Client: Here are the sequences. The target is an L,D-TPase catalytic domain-containing protein from Bacteroidota, possibly just one domain of it: MLQRTLIPAILLWCSFSACNSNSTEDRQPPDYIPPQCTQLLWVQVLHPSDTVGQLVCFERMDAEWHSKDTFRVSIGRNGLAAAEGSQQQLTLKSVKQEGDGCSPAGLFPLLFVFGYAPSIATQMEYRTMQEDDICVDDLFSADYNQHVSALASRNNSHEKMRRKDEQYKLGIWVGYNAEPVVPGNGSCIFLHIWKKENAPTSGCTAMAEEDMMTILQWLDKDAHPYLLQTTP

The starting binder is a nanobody: QVQLVETGGGLVQPGGSLKLSCAASGSIDDNYIFGWYRQAPGKQRELVATMVGGVSLYSEDSVKGRFTISRDNAKNTVYLQMNSLKPEDTAVYYCNAHPKRGSDDDYWGQGTQVTVSS

Backbone model:
Amino acid sequence: MLQRTLIPAILLWCSFSACNSNSTEDRQPPDYIPPQCTQLLWVQVLHPSDTVGQLVCFERMDAEWHSKDTFRVSIGRNGLAAAEGSQQQLTLKSVKQEGDGCSPAGLFPLLFVFGYAPSIATQMEYRTMQEDDICVDDLFSADYNQHVSALASRNNSHEKMRRKDEQYKLGIWVGYNAEPVVPGNGSCIFLHIWKKENAPTSGCTAMAEEDMMTILQWLDKDAHPYLLQTTP
Amino acid sequence: QVQLVETGGGLVQPGGSLKLSCAASGSIDDNYIFGWYRQAPGKQRELVATMVGGVSLYSEDSVKGRFTISRDNAKNTVYLQMNSLKPEDTAVYYCNAHPKRGSDDDYWGQGTQVTVSS
């Protein structure tokens, strides 16, 4: 039985023999992370078809990455699919598409924080979501994969960003398929609060509310934070 | 709460057609994503097609142009029209549904067998 708290500490300090597992907690962020990025959320999923994984928070200080908190997360019900153009296309056979039920594997900037409260304590840009705030997932709309007002958008399909439940009470807009936007490659990808522990998503990454709050208190727009989602 | 019942499977010759039905009951509205999955012997279950509202979202490459997902809102039923069937399409076909938004558990039907052989 792998003890997460025991194995990470032992594996980091016990590079002694082949008794170490290939734990995701031993891995350093890859060299392709932009140099200005000093905060990283690394979602590590053991197998491409798994619907749960671990989110490890990293800080870069003096060119060295240091791990911090680790949280359980859920991802898309069909696991990970590689983002078009990502490093993960080298190892994953599926490429993410709209409606595939997969979370995107790859590296993406975290753009802004959103939620229901008029304001929150965060060092990120914060946007309050009202009844007319939407994310457009209509492939044929000029607003595909963008946060817009329903009053100002022509579309036949969208996500409402203020739900009747608590799932979007706090969340982070992930810059997947954003620069440039390619219709059909997938849309409306966030980090958000799950309906219940481990419940899968349609492509977002979800977690407990208290874990989201810990992340949001730590994130800083001046650290240029990114999300990385991978398998081993 | 949500119950899904598949019908329409059977034995068919290569090149033939079948139409699968998935009757849904319970609390389902136009914001549910419906999907057809299939599982061939010894293989993992794979997504075939999805739709939400009246719009097809996804179709797996090997079935594009041959399979069409559709919905009859009045009957609360989703269909998979399967044309030009090949032996490789032999599988148990499952209907699936979940709310389009957020993090929720899926609802699954019991499955219906499709066998394509001469």

What does the site look like?

Consultant: Mostly loops. Numbering sequentially along each chain, the binder's CDR3 meets a charged patch that includes target R77, D137, K195 and K196. CDR2 lies against the target's Q97–D100 loop, while framework Y37 and L47 touch target N78 and D100. Nothing here is measured: structures and outcomes alike are computer predictions. Each mutant is made from the best design so far, the template, and compared with it.

Client: What happens with Y58→W and D104→M?

Consultant: The pair is predicted to be very harmful, leaving no reliable binding pose. In the template, Y58 rests against target Q97 and D100, while D104 forms a salt bridge with target K195 and backbone hydrogen bonds to R77 and P200. Tryptophan adds bulk and methionine removes a charge, but their effects cannot be separated.

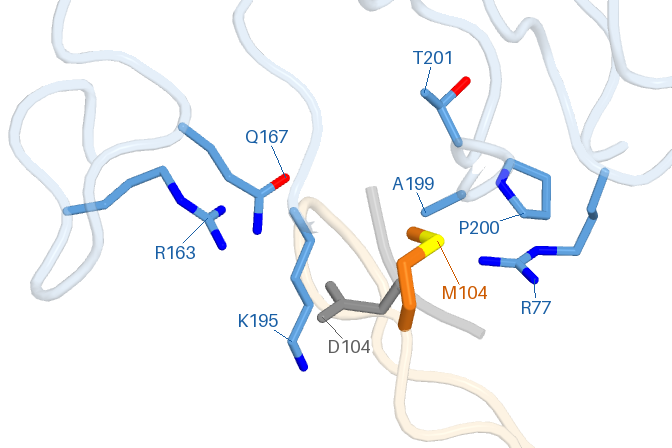
D104→M near target R77, K195 and P200, with the old side chain gray, the new one orange and target residues blue. In every panel, a dashed line is a polar contact in that particular model; some don't hold up in repeat predictions, and the text doesn't count them.

Client: How about L57→R with P99→S?

Consultant: These are predicted to be severely harmful. L57 lies against target G99, and P99 only grazes target S202; the mutant has no convincing pose. A charge replacing a nonpolar contact could be responsible, as could a CDR3 loosened by losing proline.

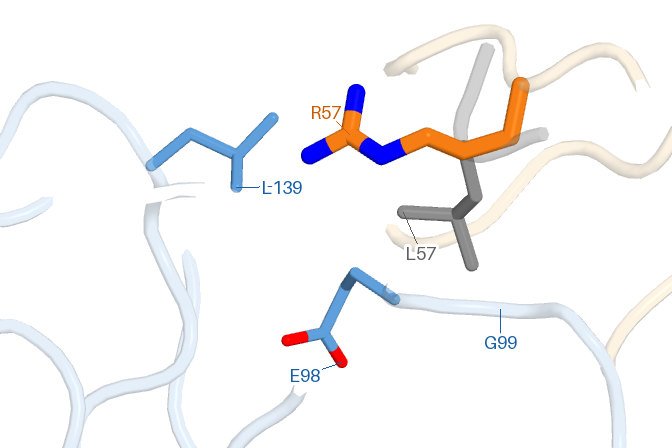
L57→R laid onto the template's pose, beside target E98, G99 and L139.

Client: And T50→R with S103→G?

Consultant: That mutant is also predicted to be very harmful, with no dependable placement. T50 hydrogen-bonds to the backbone of target G99, where arginine may be too long. S103 sits against target W194 and A199 and hydrogen-bonds to Q167 and A199's backbone; glycine removes its side chain and adds flexibility.

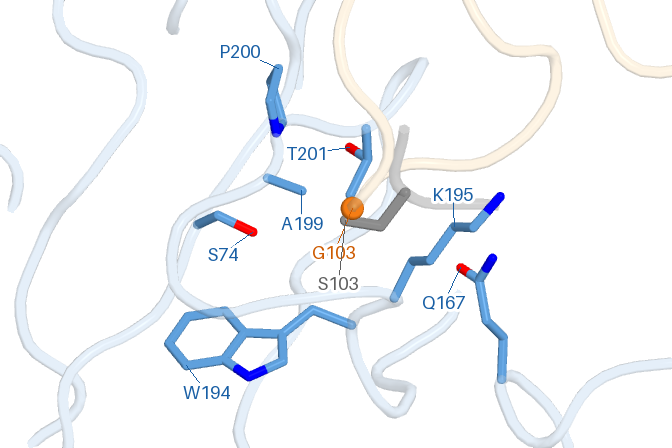
S103→G laid onto the template's pose, near target Q167, W194 and A199.

Client: What do Y58→T and G102→T do?

Consultant: They are predicted to be strongly harmful, although a pose survives. T58 hardly reaches target Q97 and leaves D100. T102 presses on target R163, Q167, Y168 and H192, which glycine only brushed. Binder V52 gains contact with target E98, but L57 loses target G99, K100 its bond to target S202, and D105 its salt bridge to target K196. Filling the space at 102 may displace neighbors, though losing the tyrosine ring could matter as much.

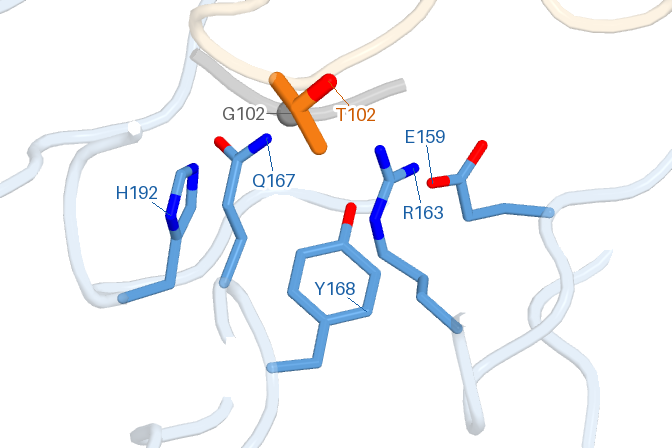
G102→T among target R163, Q167, Y168 and H192.

Client: Suppose we take T50→P and L57→S?

Consultant: The combination is predicted to be highly harmful. Both positions lose target G99 and find no lasting replacement: proline has no hydroxyl, and serine is much shorter than leucine. Binder Y58 also leaves target D100. A new salt bridge from binder R101 to target E159 apparently cannot offset CDR2's looser hold.

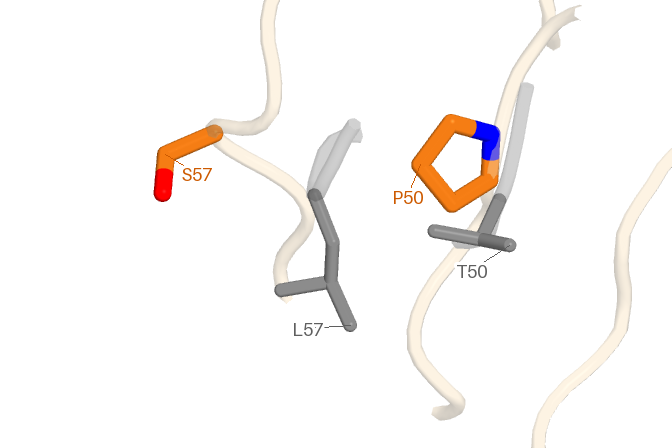
L57→S and T50→P, with the old binder laid onto the new pose and no target residue close enough to draw.

Client: What about R101→H alone?

Consultant: It is predicted to be helpful. In CDR3, arginine forms a salt bridge with target D137 and leans on E159. Histidine hydrogen-bonds to both acids while still resting against E159. A compact ring with two nitrogens seems to suit this spot better than a long, positively charged chain. This mutant becomes the template.

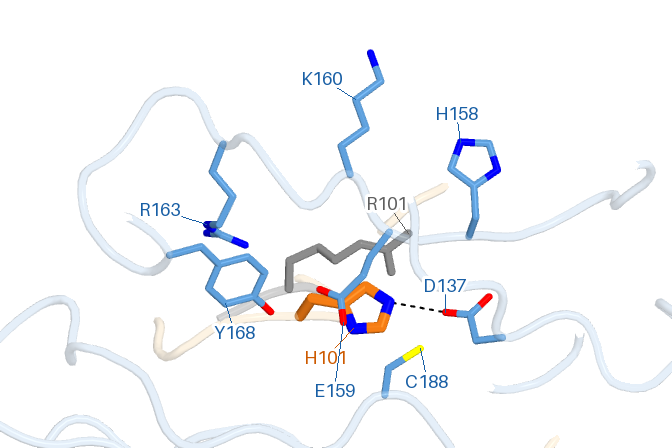
R101→H beside target D137, E159 and C188.

Client: How do T50→S and D104→R fare on that template?

Consultant: They are predicted to be very harmful, and no credible pose emerges. Serine keeps the hydroxyl that could reach target G99 but lacks threonine's methyl. Arginine replaces the partner of target K195 with a like charge. Repulsion is plausible, though neither change is isolated.

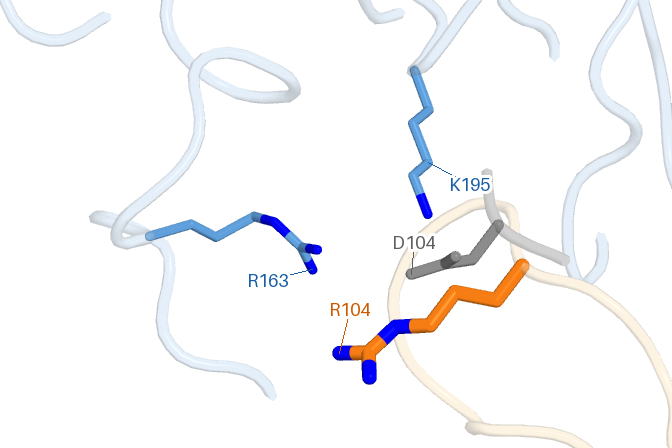
D104→R near target R163 and K195.

Client: And K100→L with G102→D?

Consultant: This pair is predicted to be severely harmful, again without a trustworthy pose. Binder K100 forms a salt bridge with target D137 and hydrogen-bonds to S157, and leucine's side chain can do neither. Aspartate also puts bulk and charge where glycine skims target R163, Y168 and H192.

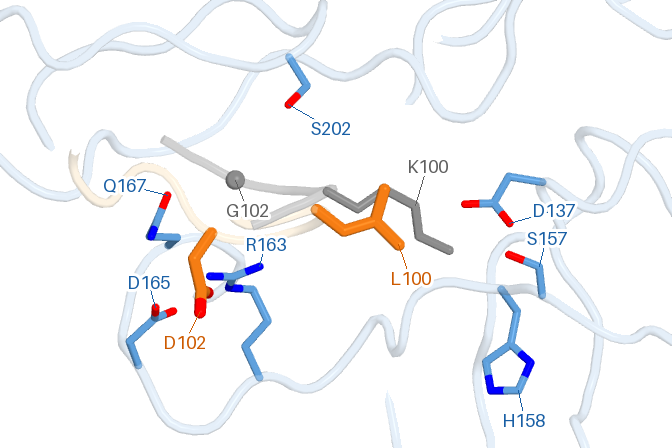
G102→D and K100→L laid onto the template's pose, near target D137, S157 and R163.

Client: What does S103→I do by itself?

Consultant: That single change is predicted to be very harmful, enough to leave the pose unresolved. In this template, serine lies against target W194 and A199 and hydrogen-bonds to Q167 and the backbone of K195. Isoleucine is larger and has no hydroxyl. Since the glycine mutant lacks one too, I infer a preference for a small hydrogen-bonding side chain.

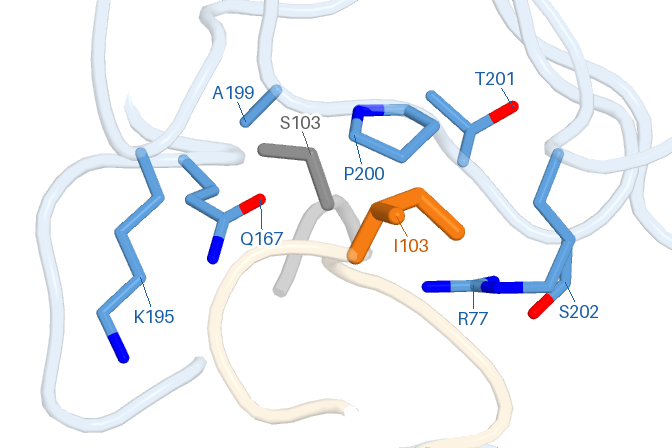
S103→I laid onto the template's pose, near target Q167, K195 and A199.

Client: What about Y58→E together with K100→G?

Consultant: They are predicted to be strongly harmful, with no reliable complex. Glutamate swaps the ring lying on target Q97 and D100 for a charge that D100 could repel. Glycine removes the lysine's links to target D137 and S157. Either loss might suffice.

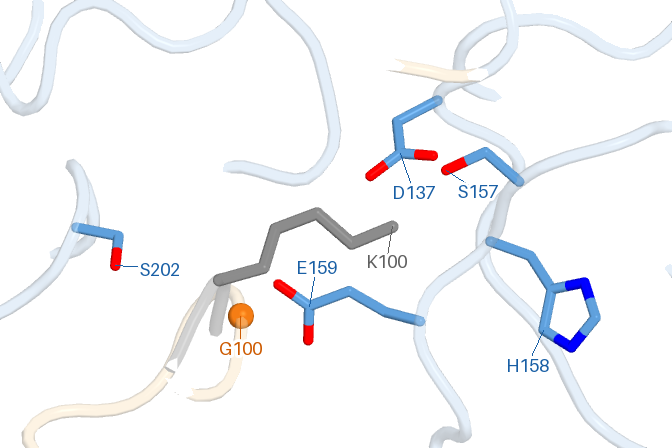
K100→G near target D137, S157 and S202.

Client: How do G54→D and H98→F turn out?

Consultant: Together they are predicted to be helpful. Position 54, in CDR2, has no lasting target contact before or after. H98 hydrogen-bonds to target R77 and lies against it; phenylalanine gives up the bond but covers target R77, G101 and S202. The backbone bond to target S202 passes from binder K100 to P99, and binder H101 settles against target D137 and C188. Meanwhile, S103 loses target W194, and D104 its bond to target P200. Broader aromatic packing is the likelier explanation, though unproven. The template takes both changes.

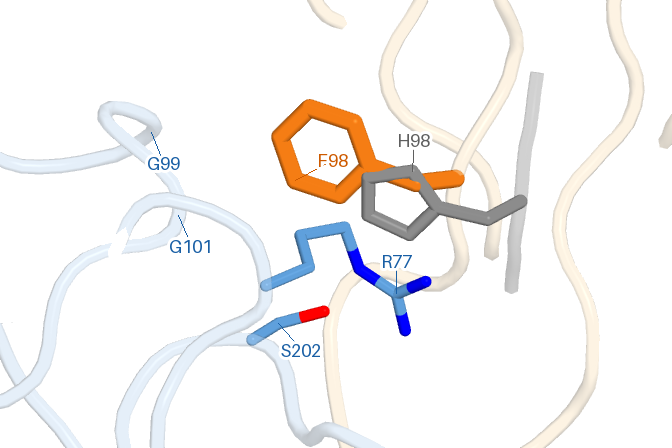
H98→F beside target R77, G101 and S202.

Client: What comes of T50→V with D104→P?

Consultant: The mutant is predicted to be very harmful and has no convincing pose. Valine resembles threonine but lacks the hydroxyl for target G99. D104 now forms salt bridges with target R163 and K195 and hydrogen-bonds to Q167 and R77. Proline removes the charge and constrains the backbone.

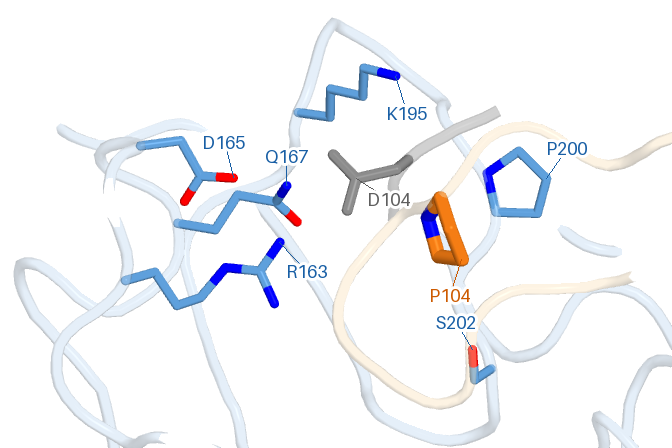
D104→P near target R163, Q167 and K195.

Client: And T50→V with L57→N?

Consultant: These are predicted to be highly harmful as well, though a pose remains. V50 loses the hydrogen bond and only brushes target G99. Leucine rests on target E98 and G99, whereas asparagine just grazes Q97 and E98. Binder Y58 leaves target D100, and K100 loses its salt bridge to target D137, despite a new backbone bond from binder G102 to target S202. Weakening CDR2's hold seems to disturb CDR3 too.

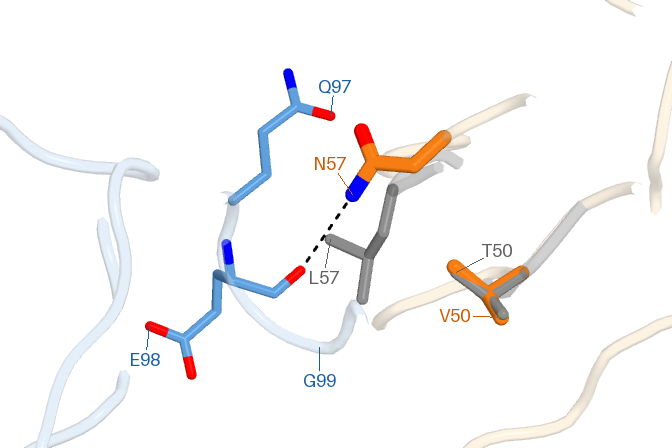
L57→N and T50→V near target Q97, E98 and G99, with the old binder laid onto the new pose.

Client: What about I33→Y and H101→D?

Consultant: They are predicted to be severely harmful. In CDR1, position 33 goes from skimming target G99 to skimming E98 and D137. Aspartate at 101 abandons target D137, E159 and C188, keeping only a new backbone bond to R163. The pose shifts: binder Y37 and D105 gain target R77 and K195 respectively, but F98 loses target G101 and S202, and S103 its backbone bond to target Q167. An acid placed between acids is the likelier culprit.

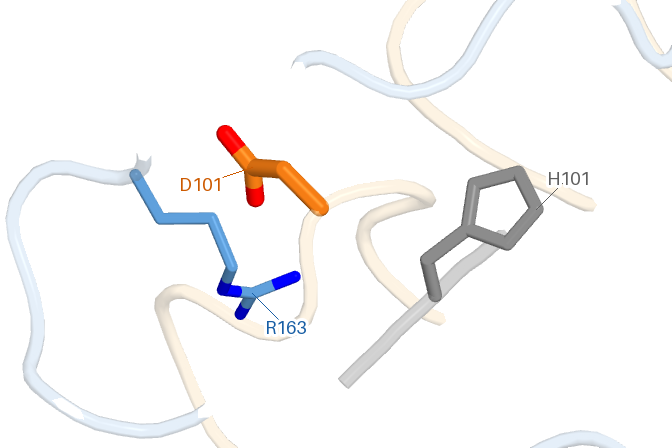
H101→D near target R163, with the old binder laid onto the new pose.

Client: And D104→G alone?

Consultant: It is predicted to be harmless, about level with the template. The salt bridges to target R163 and K195 and the bonds to R77 and Q167 go, but so does an unfavorable closeness to target D165. Glycine makes a backbone bond to target P200. Binder F98 trades target G101 for P200 and T201, S103 regains target W194, and H101 loosens on the target's acids. So the charge looks dispensable here, and its loss alone may not explain the methionine, arginine and proline mutants. The template keeps D104.

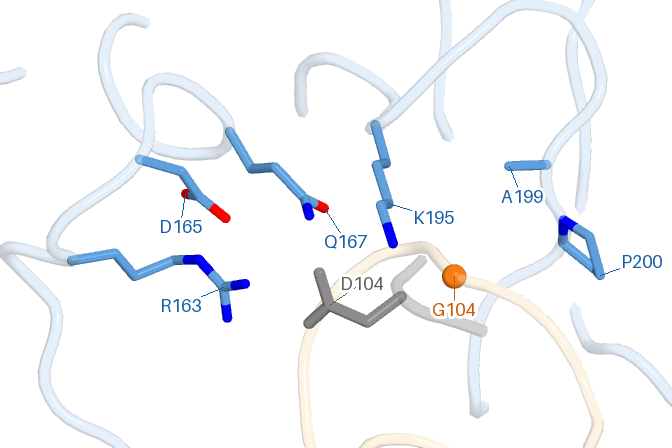
D104→G near target R163, D165, K195 and P200.

Client: What do D30→S and V52→N do?

Consultant: The pair is predicted to be helpful. Position 30, in CDR1, has no lasting target contact either way. Valine at 52 has none either, but asparagine hydrogen-bonds to target S157, and binder K100 adds a bond to the backbone of target H158. The amide probably extends this polar network, although a contribution from S30 is possible. Both changes are kept.

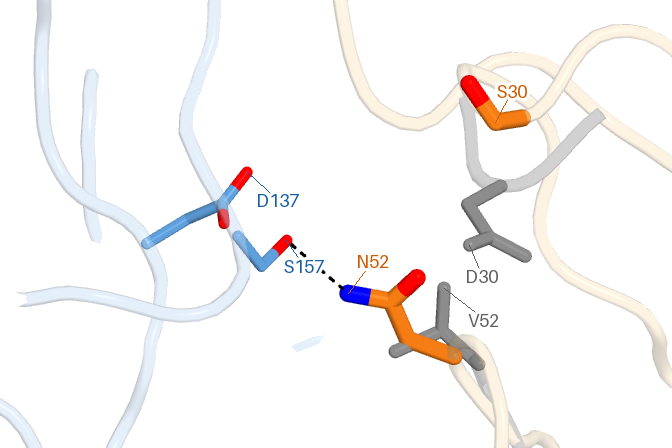
V52→N and D30→S, with target D137 and S157.

Client: Which design is best overall?

Consultant: The one carrying D30→S, V52→N, G54→D, H98→F and R101→H, predicted to be far better than the start, with a confidently modelled interface: QVQLVETGGGLVQPGGSLKLSCAASGSIDSNYIFGWYRQAPGKQRELVATMNGDVSLYSEDSVKGRFTISRDNAKNTVYLQMNSLKPEDTAVYYCNAFPKHGSDDDYWGQGTQVTVSS

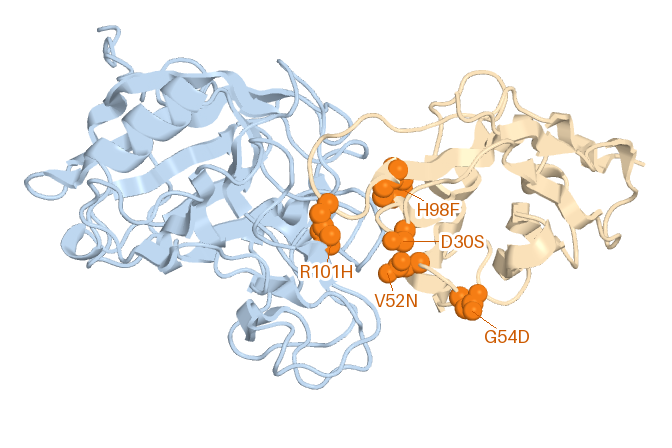
The final complex, with the target pale blue, the binder pale orange and side chains that differ from the start as orange spheres.

Client: So what does this target want from a binder?

Consultant: The predictions favor a CDR3 with an aromatic ring at 98 against target R77, lysine at 100 for target D137 and S157, and histidine at 101 bonding to target D137 and E159. They favor glycine at 102 and a small, polar serine at 103, while binder D105 and D106 pair with target K196 and R77. Position 104 accepts aspartate or glycine.

In CDR2, they favor T50's hydroxyl on the backbone of target G99, nonpolar L57 and aromatic Y58 along the same loop, and an amide at 52 for target S157.

They argue against an acid at 101, added bulk at 102 or 103, removing the lysine at 100, and weakening CDR2's hold. The evidence is firmest at 101, 103 and 104, where single changes stand alone; the rest is inferred from pairs and contacts.